# Mutational analysis of a nanobody designed against VapC

The target was ribonuclease VapC from Bifidobacteriaceae: MIVLDTNVVSEIISRPKPNEAVRDWIISQPLTDMYLTSITVAELLFGVALLDESRKKQRIKQAVSACIETFRNRTIPFDSRAAPHYAVIVAARQRMGNRIGPQDAMIAAIARSRGMAVATRNVRDFEGTGVELINPWERPRSG

The starting nanobody, numbered sequentially along its chain, was: EVQLVESGGGLVQAGGSLRLSCVASGITEISFFMAWYRQPPGNERDWVATIWNDETVYADSVKGRFTVSRDNAKNTLYLQMNSLEPEDTATYYCWDIISKIWGQGTLVTVSS

All structures and outcomes reported here were computed, and no affinity was measured.

## 1. Phe32Val and Asn53Lys

In the starting nanobody, CDR1 residue Phe32 rested against target Ile26 and Ile27, while CDR2 residue Asn53 hydrogen-bonded to the Ile27 backbone. Replacing both was predicted to diminish binding. Lys53 kept the hydrogen bond, but Val32 reached only Ile27, and binder Phe33 and Trp52 lost target Ile13 and Phe71, respectively. Valine may have been too small for this hydrophobic surface, although the mutations were not separated.

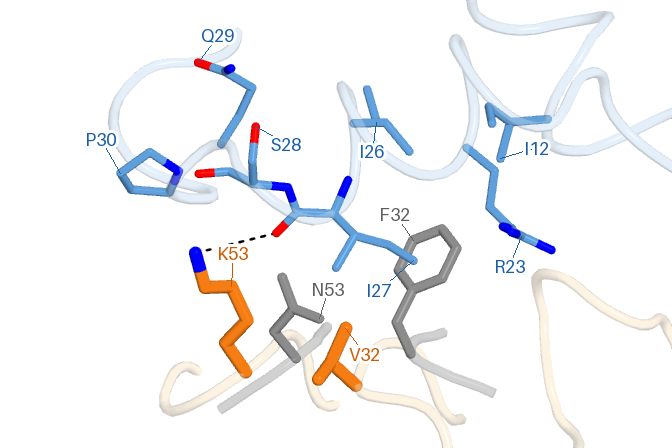
Phe32Val and Asn53Lys near target Ile26 and Ile27, with old side chains gray, new ones orange and target residues blue. Throughout, dashed lines are the polar contacts of just the one model drawn; the text follows the consensus of the predictions, so the two can differ.

## 2. Phe33Tyr and Ile98Leu

Phe33 in CDR1 lay against target Ile13 and Thr70, and Ile98 in CDR3 against target Ile12 and Pro18. The modelled interface deteriorated sharply. Tyr33 formed a hydrogen bond to Thr70 but left Ile13, while Leu98 retained only Ile12. The added polar contact apparently could not repay the lost nonpolar packing.

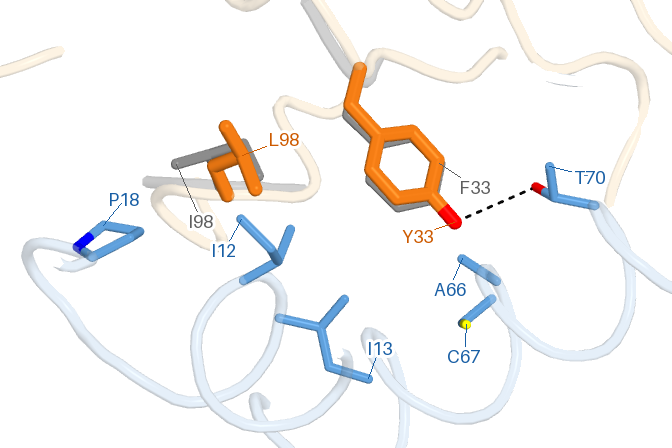
Phe33Tyr and Ile98Leu with target Ile12, Ile13, Pro18 and Thr70.

## 3. Phe32Met

This mutation alone replaced the ring covering target Ile26 and Ile27. The mutant was expected to be a weaker binder. Met32 found no lasting contact, and the nanobody moved on the target. Hydrophobicity therefore seemed insufficient here, perhaps because a flexible chain cannot reproduce the broad, rigid face of phenylalanine.

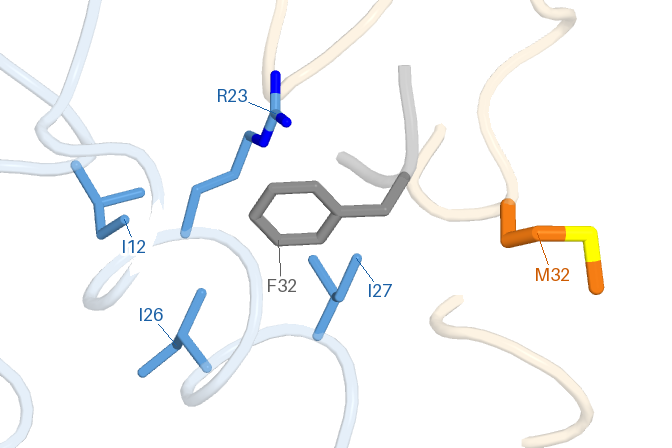
Phe32Met beside target Ile26 and Ile27.

## 4. Phe33Leu, Ile98Val and Lys100Arg

Phe33 contacted target Ile13 and Thr70, and Ile98 met target Ile12 and Pro18. Lys100, also in CDR3, bonded to the backbone of target Ile13 and lay along Arg59. Predicted binding was greatly reduced. Arg100 added a hydrogen bond to the target Arg15 backbone, but Leu33 only grazed Ile12 and Val98 scarcely reached Pro18. Shrinking both hydrophobic side chains probably outweighed that gain.

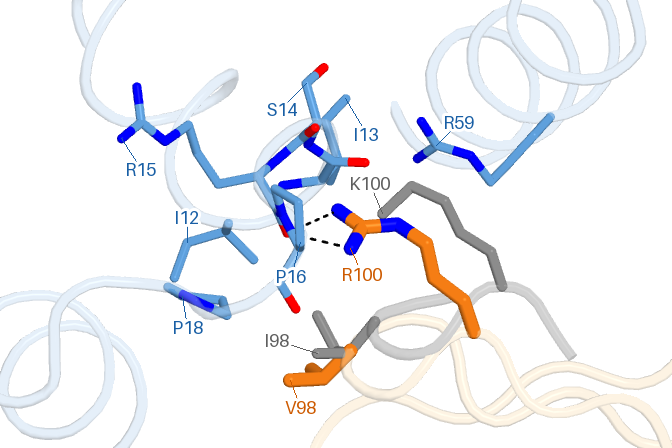
Lys100Arg and Ile98Val near target Ile13, Arg15, Pro18 and Arg59.

## 5. Trp95Gln and Ile97Thr

These CDR3 positions faced a target helix, with Trp95 covering Gln62, Ala63 and Ala66, and Ile97 touching both alanines. The modelled interface improved, and this mutant became the current lead. Gln95 made only light contact and Thr97 kept Ala63. However, binder Phe33 now reached target Ala66 and Cys67, and framework Tyr37 hydrogen-bonded to the Ala66 backbone. Removing bulk at one or both positions may have let the helix settle closer.

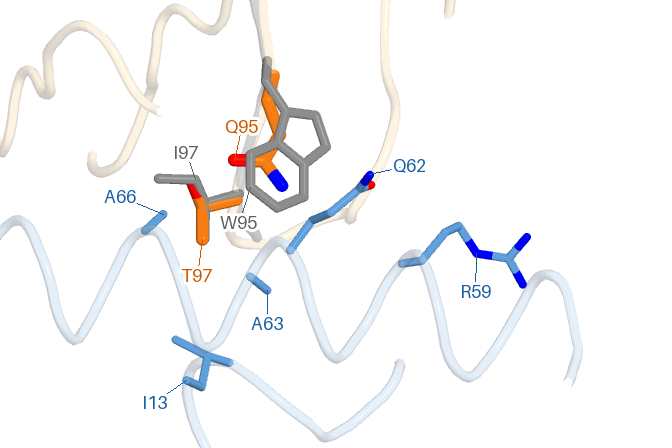
Trp95Gln and Ile97Thr facing target Gln62, Ala63 and Ala66.

## 6. Thr50Asp, Trp52Leu and Ile98Val

In CDR2, Thr50 hydrogen-bonded to target Thr70, and Trp52 nestled among target Ile26, Leu31, Met34 and Phe71. Ile98 touched target Pro18. The combination was predicted to be severely damaging, and the nanobody could not be placed reliably. Leucine would fill less of the tryptophan site and aspartate would bring charge beside it, but neither explanation was tested separately.

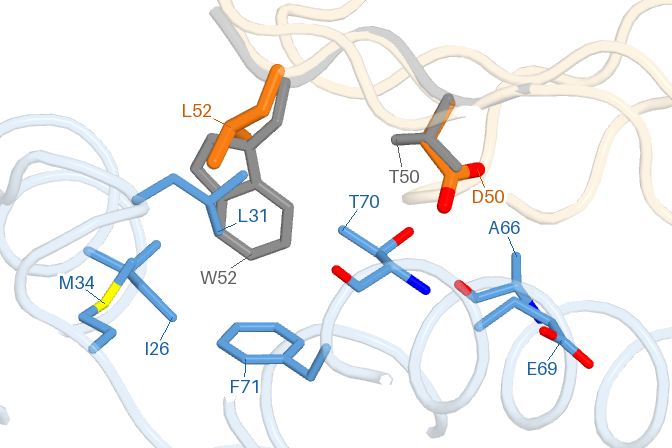
Trp52Leu and Thr50Asp, overlaid on the earlier design's pose, with target Ile26, Leu31, Met34, Thr70 and Phe71.

## 7. Ala59Asp and Thr97Asp

Ala59 in CDR2 brushed target Arg72, while Thr97 sat against target Ala63. The double mutant was expected to be a much weaker binder. Asp59 formed no stable contact, despite the nearby arginine, and Asp97 only skimmed Ala66. Binder Trp52 also lost target Ile26. A carboxylate at 97 would probably pay to shed water against alanines that offer no compensating charge.

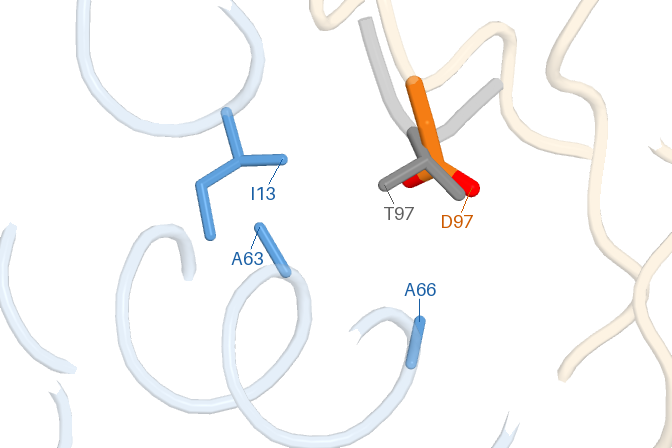
Thr97Asp near target Ile13, Ala63 and Ala66.

## 8. Phe32Gln and Thr97Gln

Glutamine replaced both Phe32, which covered target Ile26 and Ile27, and Thr97, which met target Ala63. Predicted binding fell steeply. Gln32 retained only Ile27, and Gln97 left Ala63 for a glancing contact with target Ile12. As the nanobody repositioned, its Phe33 lost target Ile13, Ala66 and Cys67. Long polar side chains appeared poorly matched to these nonpolar surfaces.

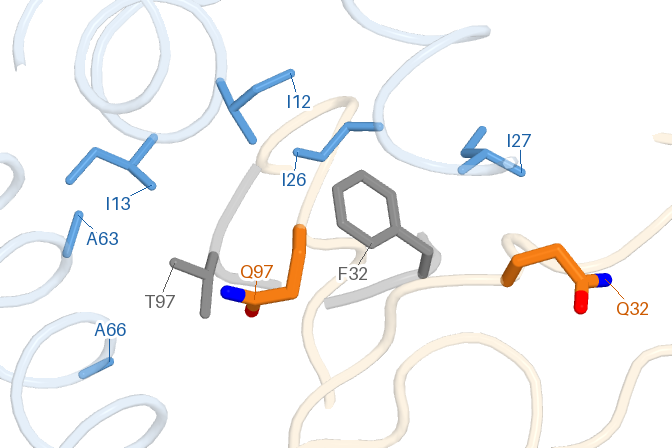
Phe32Gln and Thr97Gln with target Ile12, Ile26, Ile27 and Ala63.

## 9. Phe33Tyr and Glu55Val

In the current lead, Phe33 lay among target Ile13, Ala66 and Cys67, and CDR2 residue Glu55 leaned on target Leu31. The modelled interface deteriorated badly, leaving no dependable binding orientation. A hydroxyl may have been hard to accommodate in the largely nonpolar site around 33, but the valine could equally have been responsible.

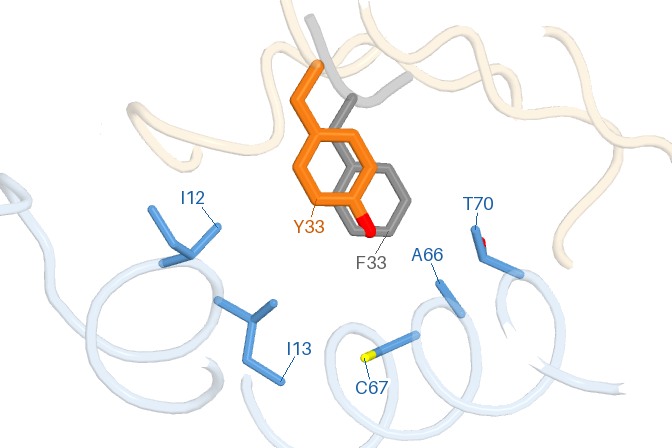
Phe33Tyr with target Ile13, Ala66, Cys67 and Thr70.

## 10. Phe32Leu, Glu55Tyr and Lys100Trp

Phe32 contacted target Ile26 and Ile27, and Glu55 touched target Leu31. Lys100 bonded to the backbones of target Ile13 and Arg15 while lying against Arg59, Ile60 and Ala63. Together, the mutations were predicted to diminish binding greatly. No trustworthy complex emerged, so the cause remained uncertain, though tryptophan may have crowded a space that the slender lysine could enter.

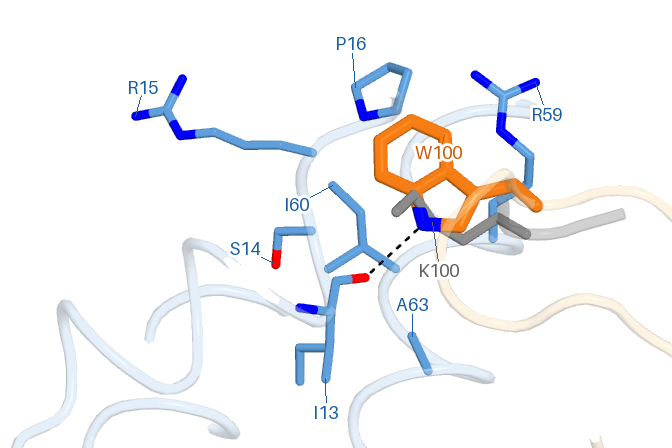
Lys100Trp among target Ile13, Arg15, Arg59, Ile60 and Ala63.

## 11. Phe32Gly and Ile98Val

This mutant removed the side chain facing target Ile26 and Ile27 and shortened the one touching target Pro18. It was expected to bind far more weakly. Gly32 held no contact, and in an altered orientation Val98 met target Arg23 and Ile27, while binder Phe33 lost Ile13, Ala66 and Cys67. The nanobody may have moved to fill the vacated space, sacrificing neighbouring contacts.

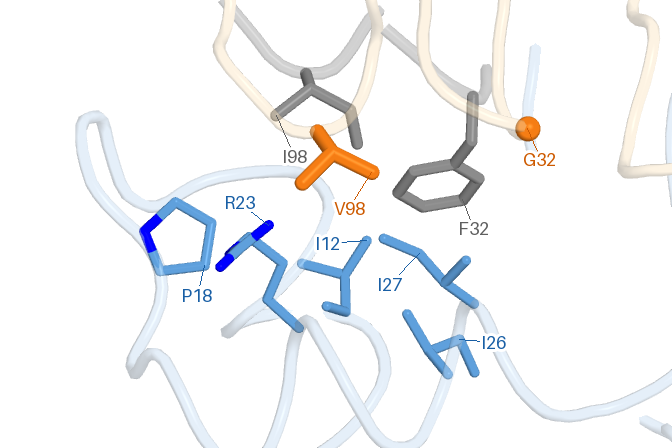
Ile98Val and Phe32Gly near target Pro18, Arg23, Ile26 and Ile27.

## 12. Phe32Gly, Phe33Val and Ile98Val

The preceding mutations were joined by replacement of Phe33, which in the current lead contacted target Ile13, Ala66 and Cys67. Predicted binding was again much reduced. The nanobody was displaced, with Gly32 out of contact, Val33 just reaching target Ile27 and Val98 against Arg23 and Ile27. Without its aromatic rings, CDR1 probably offered too little surface to hold the original orientation.

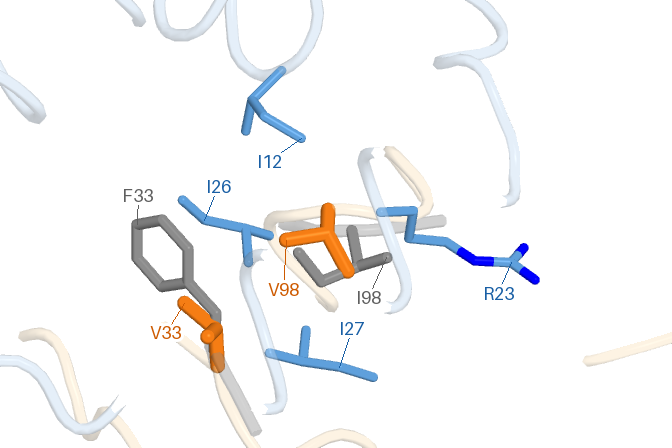
Ile98Val and Phe33Val with target Ile12, Arg23, Ile26 and Ile27, the old binder superposed on the new pose.

## 13. Phe32Val, Asn53Gly and Ile98Leu

Phe32 covered target Ile26 and Ile27, Asn53 bonded to the Ile27 backbone, and Ile98 touched target Pro18. Changing all three was predicted to be highly damaging. Val32 kept only Ile27, and Gly53 lost contact. Leu98 spread across target Ile12, Arg23 and Ile27, but the nanobody moved and its Phe33 again lost its partners. Extra packing at 98 seemed a poor substitute for a well-seated CDR1.

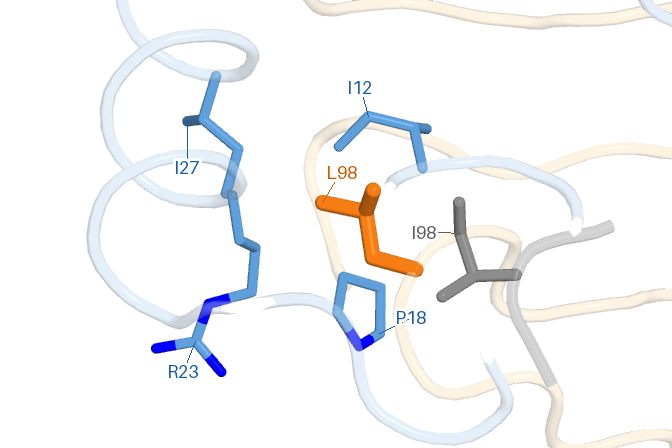
Ile98Leu with target Ile12, Pro18, Arg23 and Ile27.

## 14. Asp54Arg

Asp54 in CDR2 had no persistent contact with the target. Reversing its charge was predicted to boost binding, and the mutant became the current lead. Arg54 likewise stayed clear of the target, while binder Glu55 gained target Pro30 and binder Asn53 lost its bond to Ile27. These contacts did not explain the gain, which may have reflected loop conformation or longer-range electrostatics.

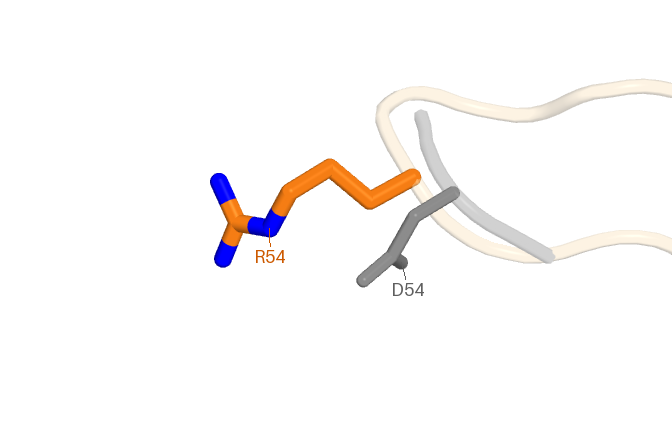
Asp54Arg, with no target residue close enough to be drawn.

## 15. Glu55Val

Glu55 now lay against target Pro30 and Leu31 and hydrogen-bonded to the Leu31 backbone. With valine in its place, the modelled interface deteriorated markedly. Val55 still touched Leu31 but lost both Pro30 and the hydrogen bond, suggesting that a polar backbone contact mattered more here than hydrophobicity. This mutation may thus have contributed to the loss in mutant 9.

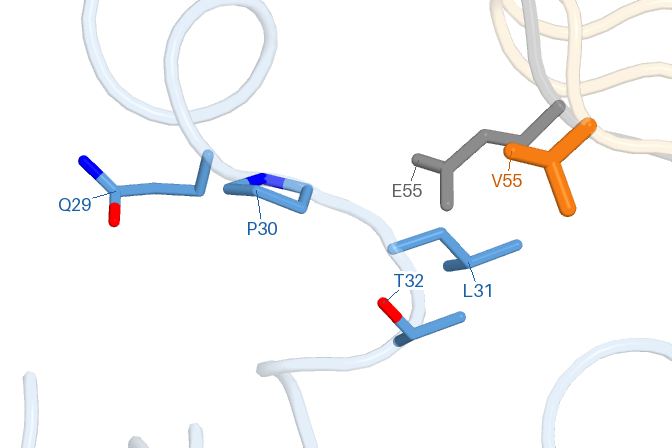
Glu55Val beside target Pro30 and Leu31.

## 16. Glu55Ile

Isoleucine was next substituted for the same glutamate at target Pro30 and Leu31. The mutant was expected to be a far weaker binder, and its position on the target could not be established. Like valine, isoleucine has no side-chain group for hydrogen bonding, and its branching near the backbone may also have strained the loop.

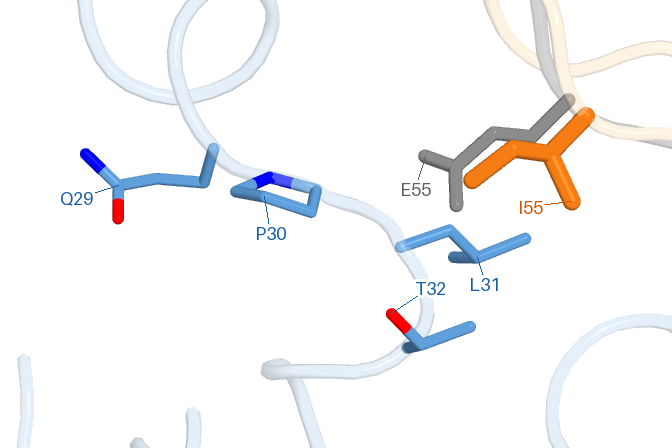
Glu55Ile with target Gln29, Pro30, Leu31 and Thr32.

## 17. Phe32Tyr, Phe33Leu and Tyr58Leu

Phe32 faced target Ile26 and Ile27, Phe33 faced target Ile13, Ala66 and Cys67, and CDR2 residue Tyr58 lightly touched target Arg72. Predicted binding dropped substantially. In the rearranged complex, Leu58 made a backbone hydrogen bond to Arg72, but Tyr32 retained only Ile27 and Leu33 merely brushed target Ile12. Disrupted CDR1 packing was the likeliest cause, though no mutation was isolated.

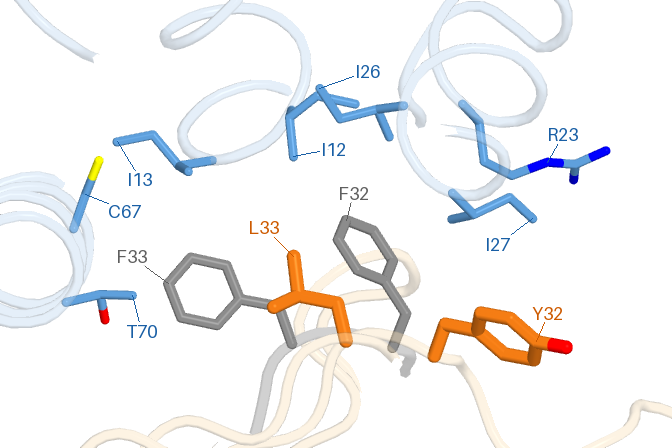
Phe32Tyr and Phe33Leu among target Ile12, Ile13, Ile26, Ile27 and Cys67.

## 18. Glu55Asp, Thr97Val and Lys100His

Glu55 contacted target Pro30 and bonded to the Leu31 backbone, while Thr97 touched target Ala63. Lys100 bonded to the backbones of target Ile13 and Arg15 and lay against Ser14, Arg59, Ile60 and Ala63. The combination was predicted to be advantageous and became the current lead.

Asp55 preserved the Leu31 hydrogen bond, and Val97 covered both Ala63 and Ala66. His100 kept the Ile13 bond and contact with Arg59 and Ile60. Binder Phe33 regained target Thr70, and Asn53 recovered its bond to Ile27. Valine plausibly suited the alanines better than threonine, and a largely neutral histidine may have eased repulsion from Arg59, but the credit could not be divided.

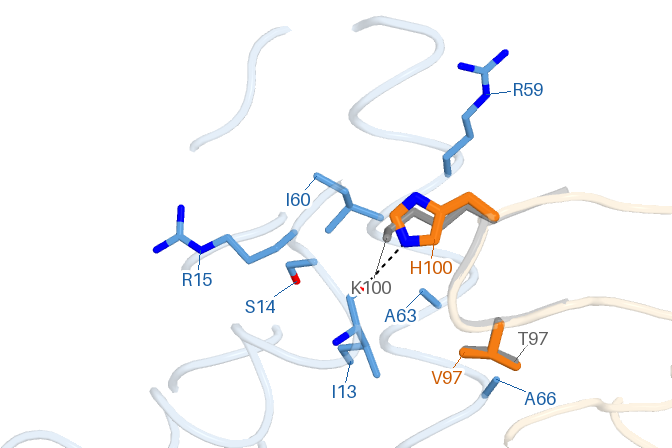
Lys100His and Thr97Val with target Ile13, Arg59, Ile60, Ala63 and Ala66.

## The resulting design and the target's preferences

Mutant 18 was the best design overall, with a confidently modelled interface and predicted binding far better than at the start. It carried Asp54Arg, Glu55Asp, Trp95Gln, Ile97Val and Lys100His.

Its sequence was: EVQLVESGGGLVQAGGSLRLSCVASGITEISFFMAWYRQPPGNERDWVATIWNRDTVYADSVKGRFTVSRDNAKNTLYLQMNSLEPEDTATYYCQDVISHIWGQGTLVTVSS

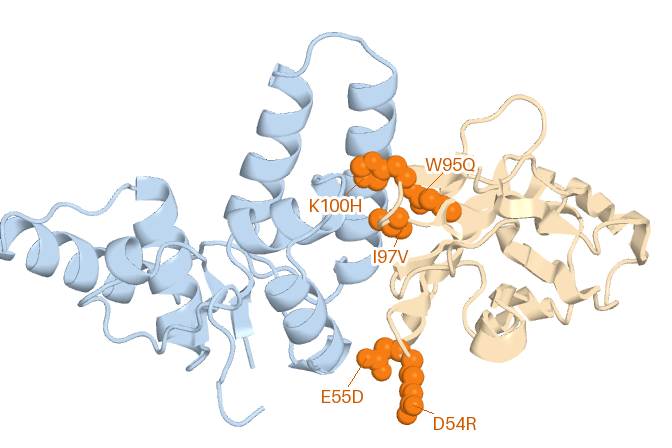
The final complex, with the target pale blue, the binder pale orange and side chains differing from the start as orange spheres.

The predictions favored an aromatic core against the target's hydrophobic helical surface. Binder Phe32 covered target Ile12, Ile26 and Ile27; Phe33 covered Ile13, Ala66, Cys67 and Thr70; and Trp52 met Ile26, Leu31, Met34 and Phe71. Every mutant altering these residues or neighbouring Ile98 fared worse, although only Phe32 was changed alone. Opposite target Ala63 and Ala66, the preference was for a compact, uncharged side chain at 97, together with glutamine rather than tryptophan at 95.

Around this core, the best model had hydrogen bonds from binder Asn53, Asp55, Gln95 and His100 to the backbones of target Ile27, Leu31, Gln62 and Ile13, respectively, and from binder Thr50 to target Thr70. Framework Trp47 and Trp102, never varied, contacted target Glu69 and Arg72, and Gln62, respectively. Arginine was favored over aspartate at 54 without touching the target. The predictions argued against replacing the core rings, even with tyrosine, against aspartate or glutamine at 97, and especially against exchanging the acidic residue at 55 for a branched hydrophobic one.